# A minibinder for the strand edge of a TusA-related sulfurtransferase

An arginine on an exposed strand marks this site on a TusA-related sulfurtransferase from Salipaludibacillus, offering a partner both backbone hydrogen bonds and a positive charge. The binder is an 85-residue minibinder. All structures and effects on binding here are a model's predictions, not measurements.

Target sequence: MQIKKLENGQAEIDVRELVNNGGHPKDDILQYLSSIPKGTITKIHVPHEAEPLVHLMKTYQVDVAREKLGEGHFCLHTIKR

Starting binder: SKEEELEELVEEIEELLKALKDREFPLEELAEIAFSLAENPLFEVESIDIEGDYLKVKLKIGEWEIEAIAEDGKVKSIKVKSSKN

The two are predicted to dock like this:
């Protein structure tokens, strides 16, 4: 799972190809979110609503806004509390 | 009394949301307000969903559920529901 650091201090992760190829990045994503400082903003691109992941993020003290960008493309806008 | 405090909080939130109804409000600012509310431990943010100019926020406060929908930069719908009535 590749994490792209942006110039504004935010991070970006795109797992759409991984998931579309049958991968399950949930544990890697949650491990990353557990390791980052409070206030870190991460944008996570997924191919579906990812409801199970979104619900788990709440238990990891991560707030999520889900944006639908088109068919097969959602962005989870996350902030670490 | 926790129940009285929650009812008062929900009434205040409902009045605030009604005052915002039909006012133009940028979607970016609405999303930031929703994230700020999530910092308050009395609020449980069920979901924040964005598609273009459409924003839907669901909040849970005790047994109350508040759903606010904004579209085209305006708050369009506010729903408050309790399991008691």
């Amino acid at each position: 799972m590749q994490i792209k650091k942006l110039e504004n201090g935010q991070a970006e992760i795109d797992v759409r190809e991984l998931v579309n190829n049958g991968g399950h990045p949930k544990d890697d994503i949650l491990q990353y979110l557990s390791s980052i400082p409070k206030g870190t903003i991460t944008k996570i691109h997924v191919p579906h609503e990812a409801e199970p992941l979104v619900h788990l993020m709440k238990t990891y003290q991560v707030d999520v806004a889900r944006e639908k960008l088109g068919e097969g493309h959602f962005c989870l806008h996350t902030i670490k509390r | 009394s926790k129940e009285e405090e929650l009812e008062e909080l929900v009434e205040e939130i409902e009045e605030l949301l009604k005052a915002l109804k039909d006012r133009e409000f940028p979607l970016e600012e609405l999303a930031e307000i929703a994230f700020s509310l999530a910092e308050n431990p009395l609020f449980e943010v069920e979901s924040i969903d964005i598609e273009g100019d459409y924003l839907k926020v669901k909040l849970k406060i005790g047994e109350w559920e508040i759903e606010a929908i904004a579209e085209d930069g305006k708050v369009k719908s506010i729903k408050v529901k309790s399991s008691k009535n």

The binder's first strand runs alongside the target's, with I48 and I50 hydrogen-bonding to the backbone of target R66, and I50 also to that of target K68. D49 forms a salt bridge with target R66, E51 lies against target K68, and E46 bonds to target K58. From the second helix, F35 rests on target I79.

Each round applies replacements to the reference, the best design so far. Residues belong to the binder unless marked as the target's.

## The first strand and the helix beside it

Round 1. With I48L+D49A+E51R in place, the binder is predicted to bind far more loosely. The model cannot place it reliably, so the new contacts are unknown. Removing the acid that pairs with target R66 and putting a positive charge beside target K68 plausibly both hurt.

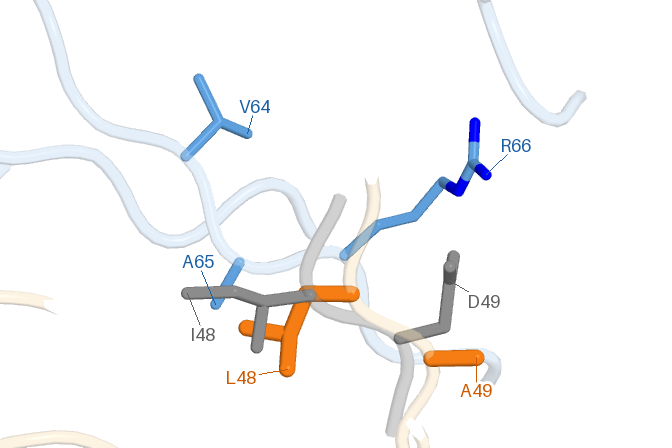
I48L and D49A laid onto the earlier pose near target V64, A65 and R66, with old side chains gray, new ones orange and target residues blue. In every panel, a dashed line is a polar contact in that particular model; a bond that most other predictions lack is treated as absent in the text.

Round 2. In this model, A31I+E39R appears to leave the binder better at binding, and it becomes the reference. The pose shifts, and two previously unengaged helix positions now brush the target, I31 at its A65 and R39 at its I79. Longer side chains may help the helix reach the sheet, though neither replacement is tested alone.

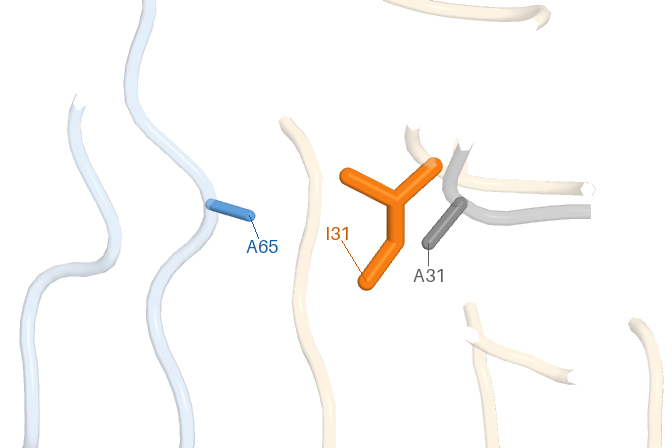
A31I with target A65.

Round 3. The R39H+E51F variant is predicted to bind less tightly than the reference. H39 settles against target R81, and F51 lies along target K68 as the glutamate did. A ring can cover a lysine's carbon chain but cannot offset its charge, which may matter here.

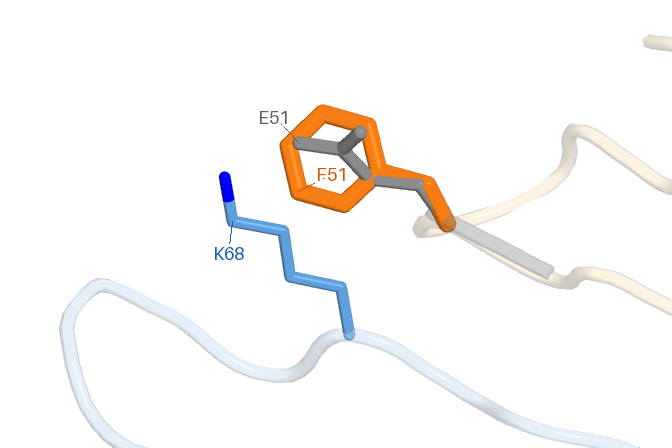
E51F with target K68.

Round 4. What is modeled here is V45A+E51Q, and it appears to impair binding severely. A45 loses the valine's light touch on target K58, while Q51 still meets target K68 and F35 gains target A65. Glutamine keeps glutamate's shape without its charge, again suggesting that the acid helps, although the smaller residue at 45 may share the blame.

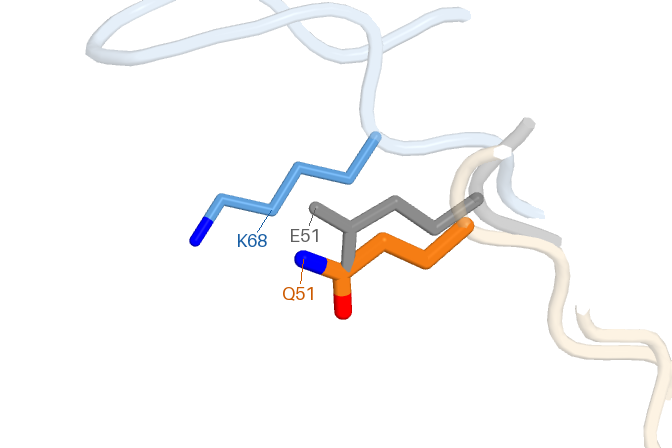
E51Q with target K68.

Round 5. With K21M+E32L+L55M, the binder is expected to bind more tightly, and this is the new reference. None of the three holds a lasting contact with the target. Elsewhere, E28 forms a salt bridge with target K43, I31 reaches target H77 and F35 meets target A65, so the replacements may act indirectly by reseating the helix.

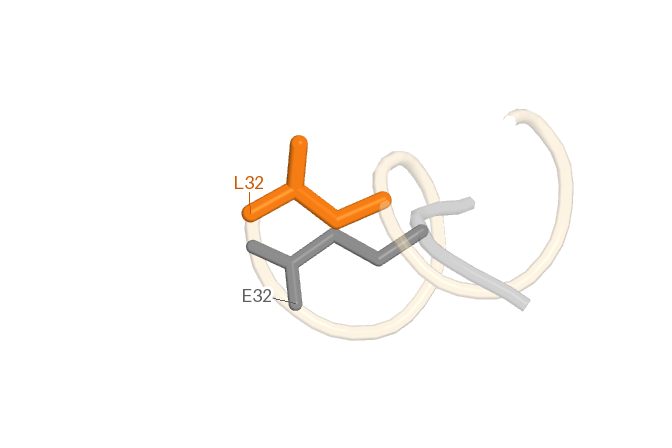
E32L, with no target residue near enough to draw.

Round 6. In the model, L27P+D53N+M55A leaves the binder worse at binding. P27 gives up the leucine's glancing contact with target E67, and positions 53 and 55 stay out of the interface. F35 gains target H77, but the E28 salt bridge and a backbone bond from V45 to target K58 disappear. Proline may disturb the helix, or alanine may weaken the binder's own packing.

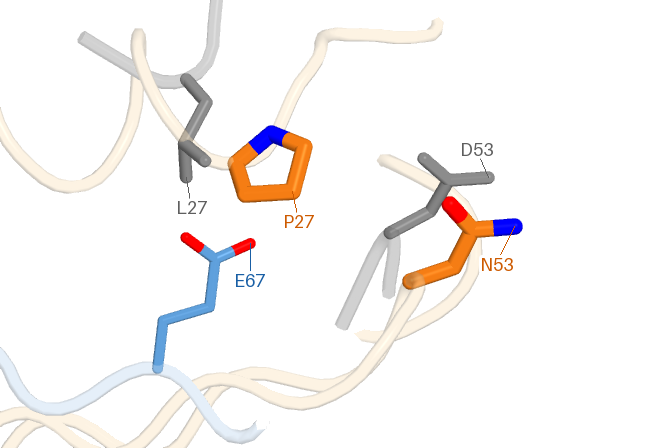
L27P and D53N with target E67.

Round 7. The I48M+D49Q variant is expected to bind less tightly than the reference. M48 keeps the contact with target A65 and the backbone pairing, but neutral Q49 only grazes target R66. The lost salt bridge is a likely cost. F35 also leaves target A65 and V45 loses its bond to target K58, while A38 gains one to target R81.

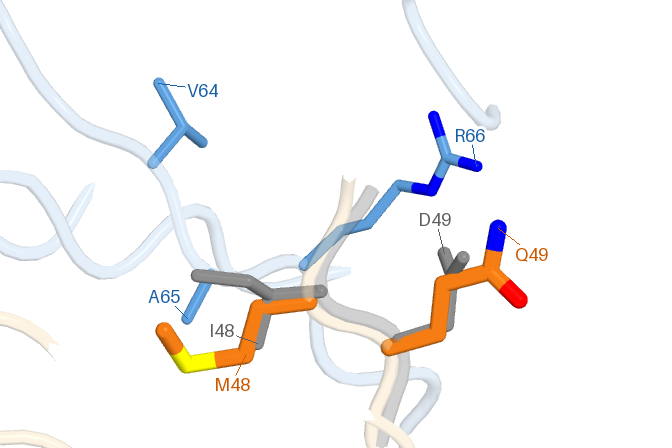
I48M and D49Q with target V64, A65 and R66.

## The helix face over the target's sheet

Round 8. Modeling I31A+R39E, which undoes round 2, suggests impaired binding. In the reference, I31 now sits against target A65 and H77, and R39 pairs with target D63. Both sets of contacts vanish as the pose moves. Alanine is probably too short to reach the sheet, and glutamate would be repelled by the aspartate.

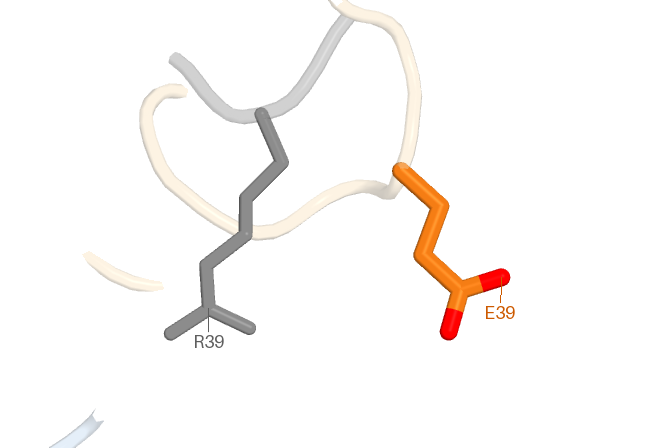
R39E, with the old binder laid onto the new pose and no target residue near enough to draw.

Round 9. With L27P+I31A+R39E, predicted binding is again looser than the reference's. P27 and A31 are out of contact, and E39 merely skims target R81 instead of pairing with target D63. This supports the value of I31 and R39 together without separating them.

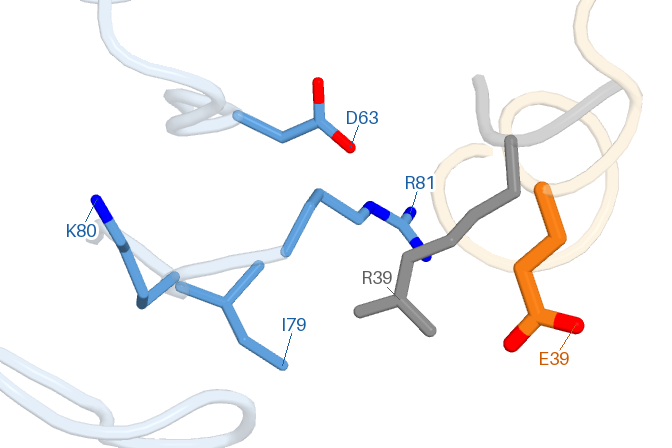
R39E with target D63, I79, K80 and R81.

Round 10. In this model, F35Y+V45W+I48W leaves the binder much worse at binding. The phenylalanine spans target D63, V64, A65 and I79. In a shifted pose, Y35 hydrogen-bonds to target D63 and touches target I79 and R81, abandoning the middle of that patch. W45 swaps the bond to target K58 for contact with target D63, and W48 keeps its strand contacts. Three larger side chains may be more than the interface can accommodate.

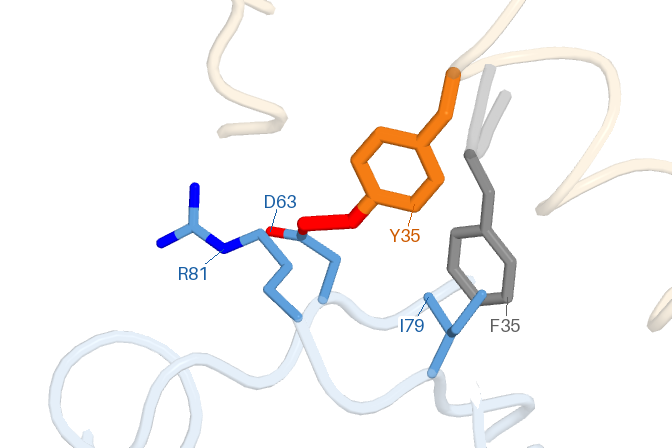
F35Y with target D63, I79 and R81, the old binder laid onto the new pose.

Round 11. The R23K+I61D+S83L variant is predicted to bind about as tightly as the reference, which stays unchanged. All three positions lack persistent contact with the target before and after, consistent with the neutral result.

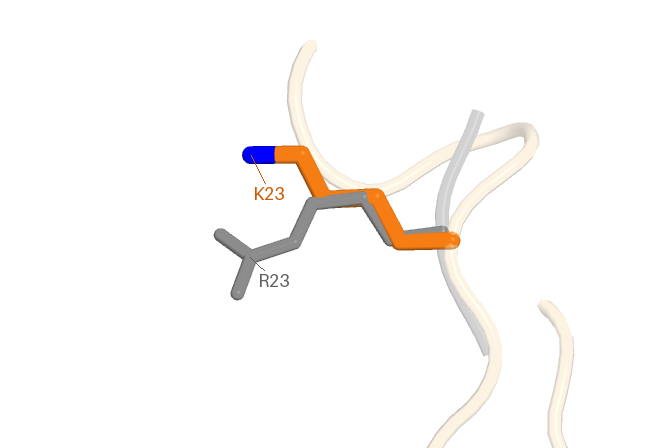
R23K, with no target residue near enough to draw.

Round 12. The modeled change is L27F+F35E+D49F, and it appears to impair binding. E35 leaves the phenylalanine's patch and just reaches target R81, while F49 lies over target R66 and K68 without a salt bridge. The pose shifts and F27 meets target E67 and H77. The added rings apparently cannot make up for losing the central ring and the ion pair.

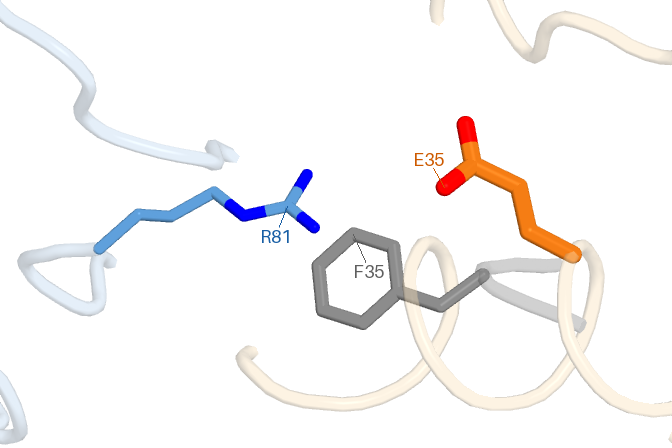
F35E with target R81, the old binder laid onto the new pose.

Round 13. With F35L+D49H, the binder is predicted to bind far more loosely. L35 keeps the phenylalanine's partners and adds target H77, but H49 has only slight contact with target R66, and the V45 bond to target K58 goes. The missing salt bridge is the clearer suspect, though leucine may also fit less well than a flat ring.

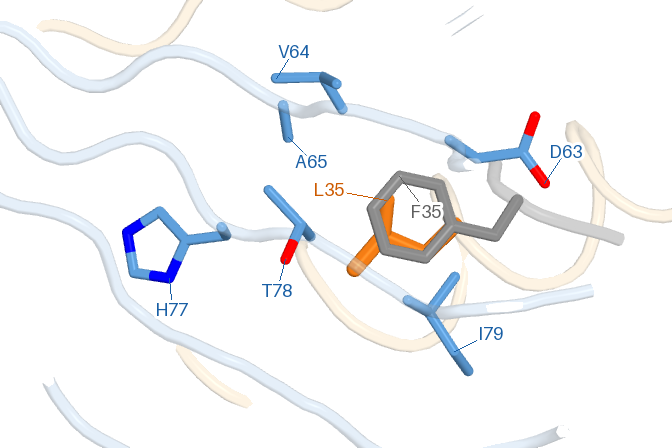
F35L with target D63, V64, A65, H77, T78 and I79.

Round 14. In the model, F35I+I50Q leaves the binder much worse at binding. No reliable pose emerges, so contacts cannot explain the result. Isoleucine is shorter than phenylalanine, and glutamine favors a strand less than isoleucine does, so the helix contact and strand pairing may weaken together.

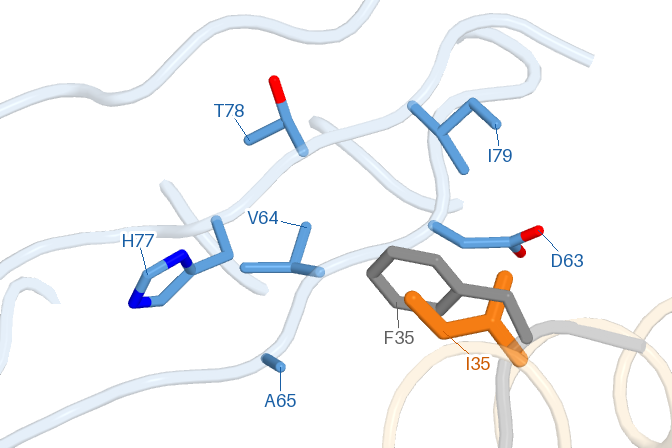
F35I laid onto the earlier pose near target D63, V64, A65, H77, T78 and I79.

## The paired strand and its flanking loop

Round 15. The V45D+I48Y variant is predicted to bind less tightly than the reference. D45 turns a backbone bond with target K58 into a salt bridge, and Y48 retains the contacts with target A65 and R66. These contacts do not explain the decline, though aspartate is generally a poor strand former.

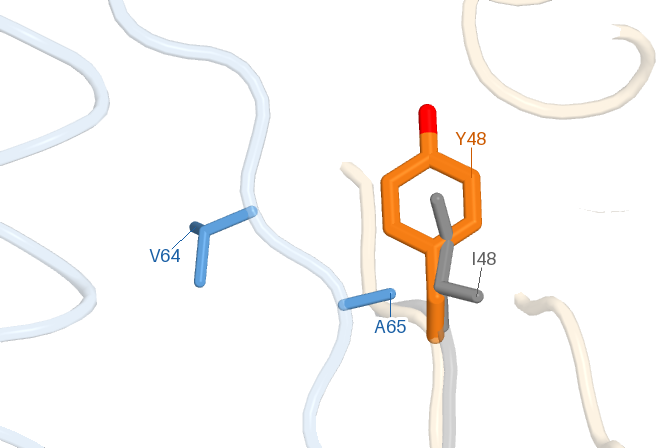
I48Y with target V64 and A65.

Round 16. What is modeled next is E11D+I50W, and it appears to enhance binding, making it the reference. W50 keeps both backbone pairings and the contact with target E67, and its larger ring extends to target H77. F35 trades target A65 for H77, and V45 trades target K58 for D63. D11 is outside the interface, so tryptophan is the likelier cause, though it is not isolated.

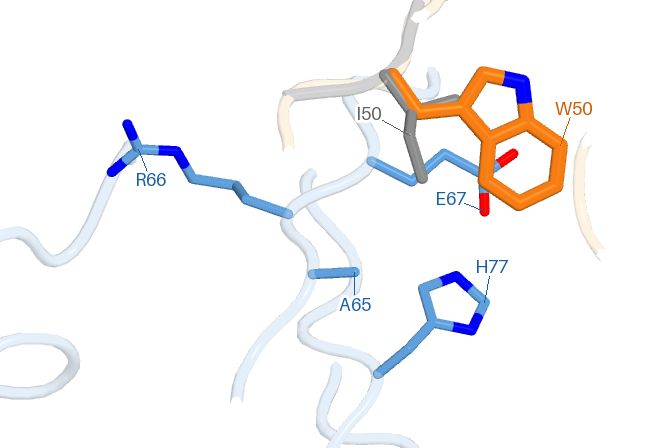
I50W with target A65, R66, E67 and H77.

Round 17. With P41E+E44Q+D49F, the binder is expected to bind far more loosely. F49 touches target K68 instead of pairing with target R66, E41 loses the proline's faint contact with target R81, and Q44 stays unengaged. The binder shifts, pulling F35 off target H77, T78 and I79. New contacts from L32 to target I41 and I79, and from R39 to target D63, apparently do not compensate.

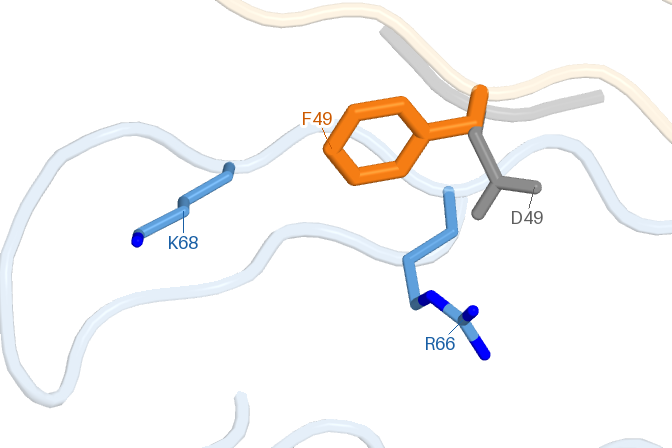
D49F with target R66 and K68.

Round 18. In this model, F43V+W50I+N85Q leaves the binder better at binding, and it becomes the reference. I50 gives up target H77 but keeps the strand pairing, so tryptophan is not essential. V43 drops a marginal contact with target R81, Q85 makes none, and F35 regains target A65. The smaller side chains may let the helix sit better, but no single replacement can be credited.

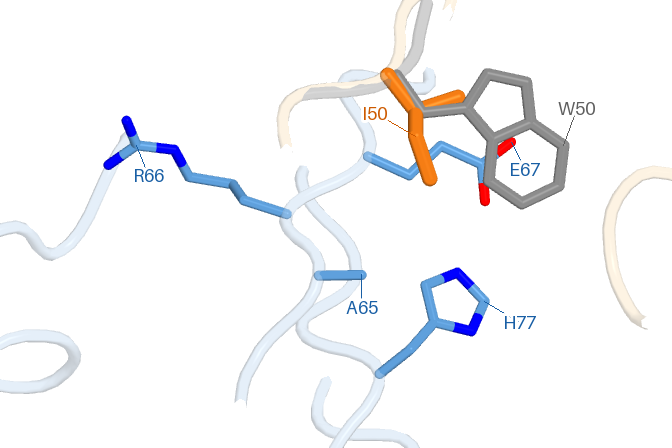
W50I with target A65, R66, E67 and H77.

## The interface as a whole

The round 18 design is the best overall, with a confidently modeled interface and far stronger predicted binding than the start. It carries E11D+K21M+A31I+E32L+E39R+F43V+L55M+N85Q.

Final binder: SKEEELEELVDEIEELLKALMDREFPLEELILIAFSLARNPLVEVESIDIEGDYMKVKLKIGEWEIEAIAEDGKVKSIKVKSSKQ

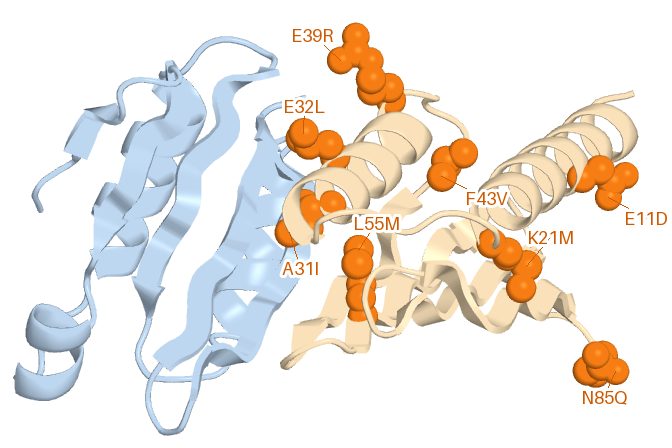
The final complex, with the target pale blue, the binder pale orange and side chains that differ from the start as orange spheres.

The predictions favor a strand paired with the backbone of target R66 and K68, with isoleucine at 48, isoleucine or tryptophan at 50, and the acids D49 and E51 facing those two basic residues. V45 against target D63 and E46 bonded to target K58 complete this edge.

On the helix, they favor F35 spread over target D63 to A65 and H77 to I79, with hydrophobic I31 against target A65 and H77. Arginine at 39 is favored together with I31, although its salt bridge to target D63 comes and goes.

They disfavor losing either acid, replacing F35, V45 or I48 with the alternatives tried, and putting proline at 27. Those replacements always come with others, so each is a caution rather than an isolated effect.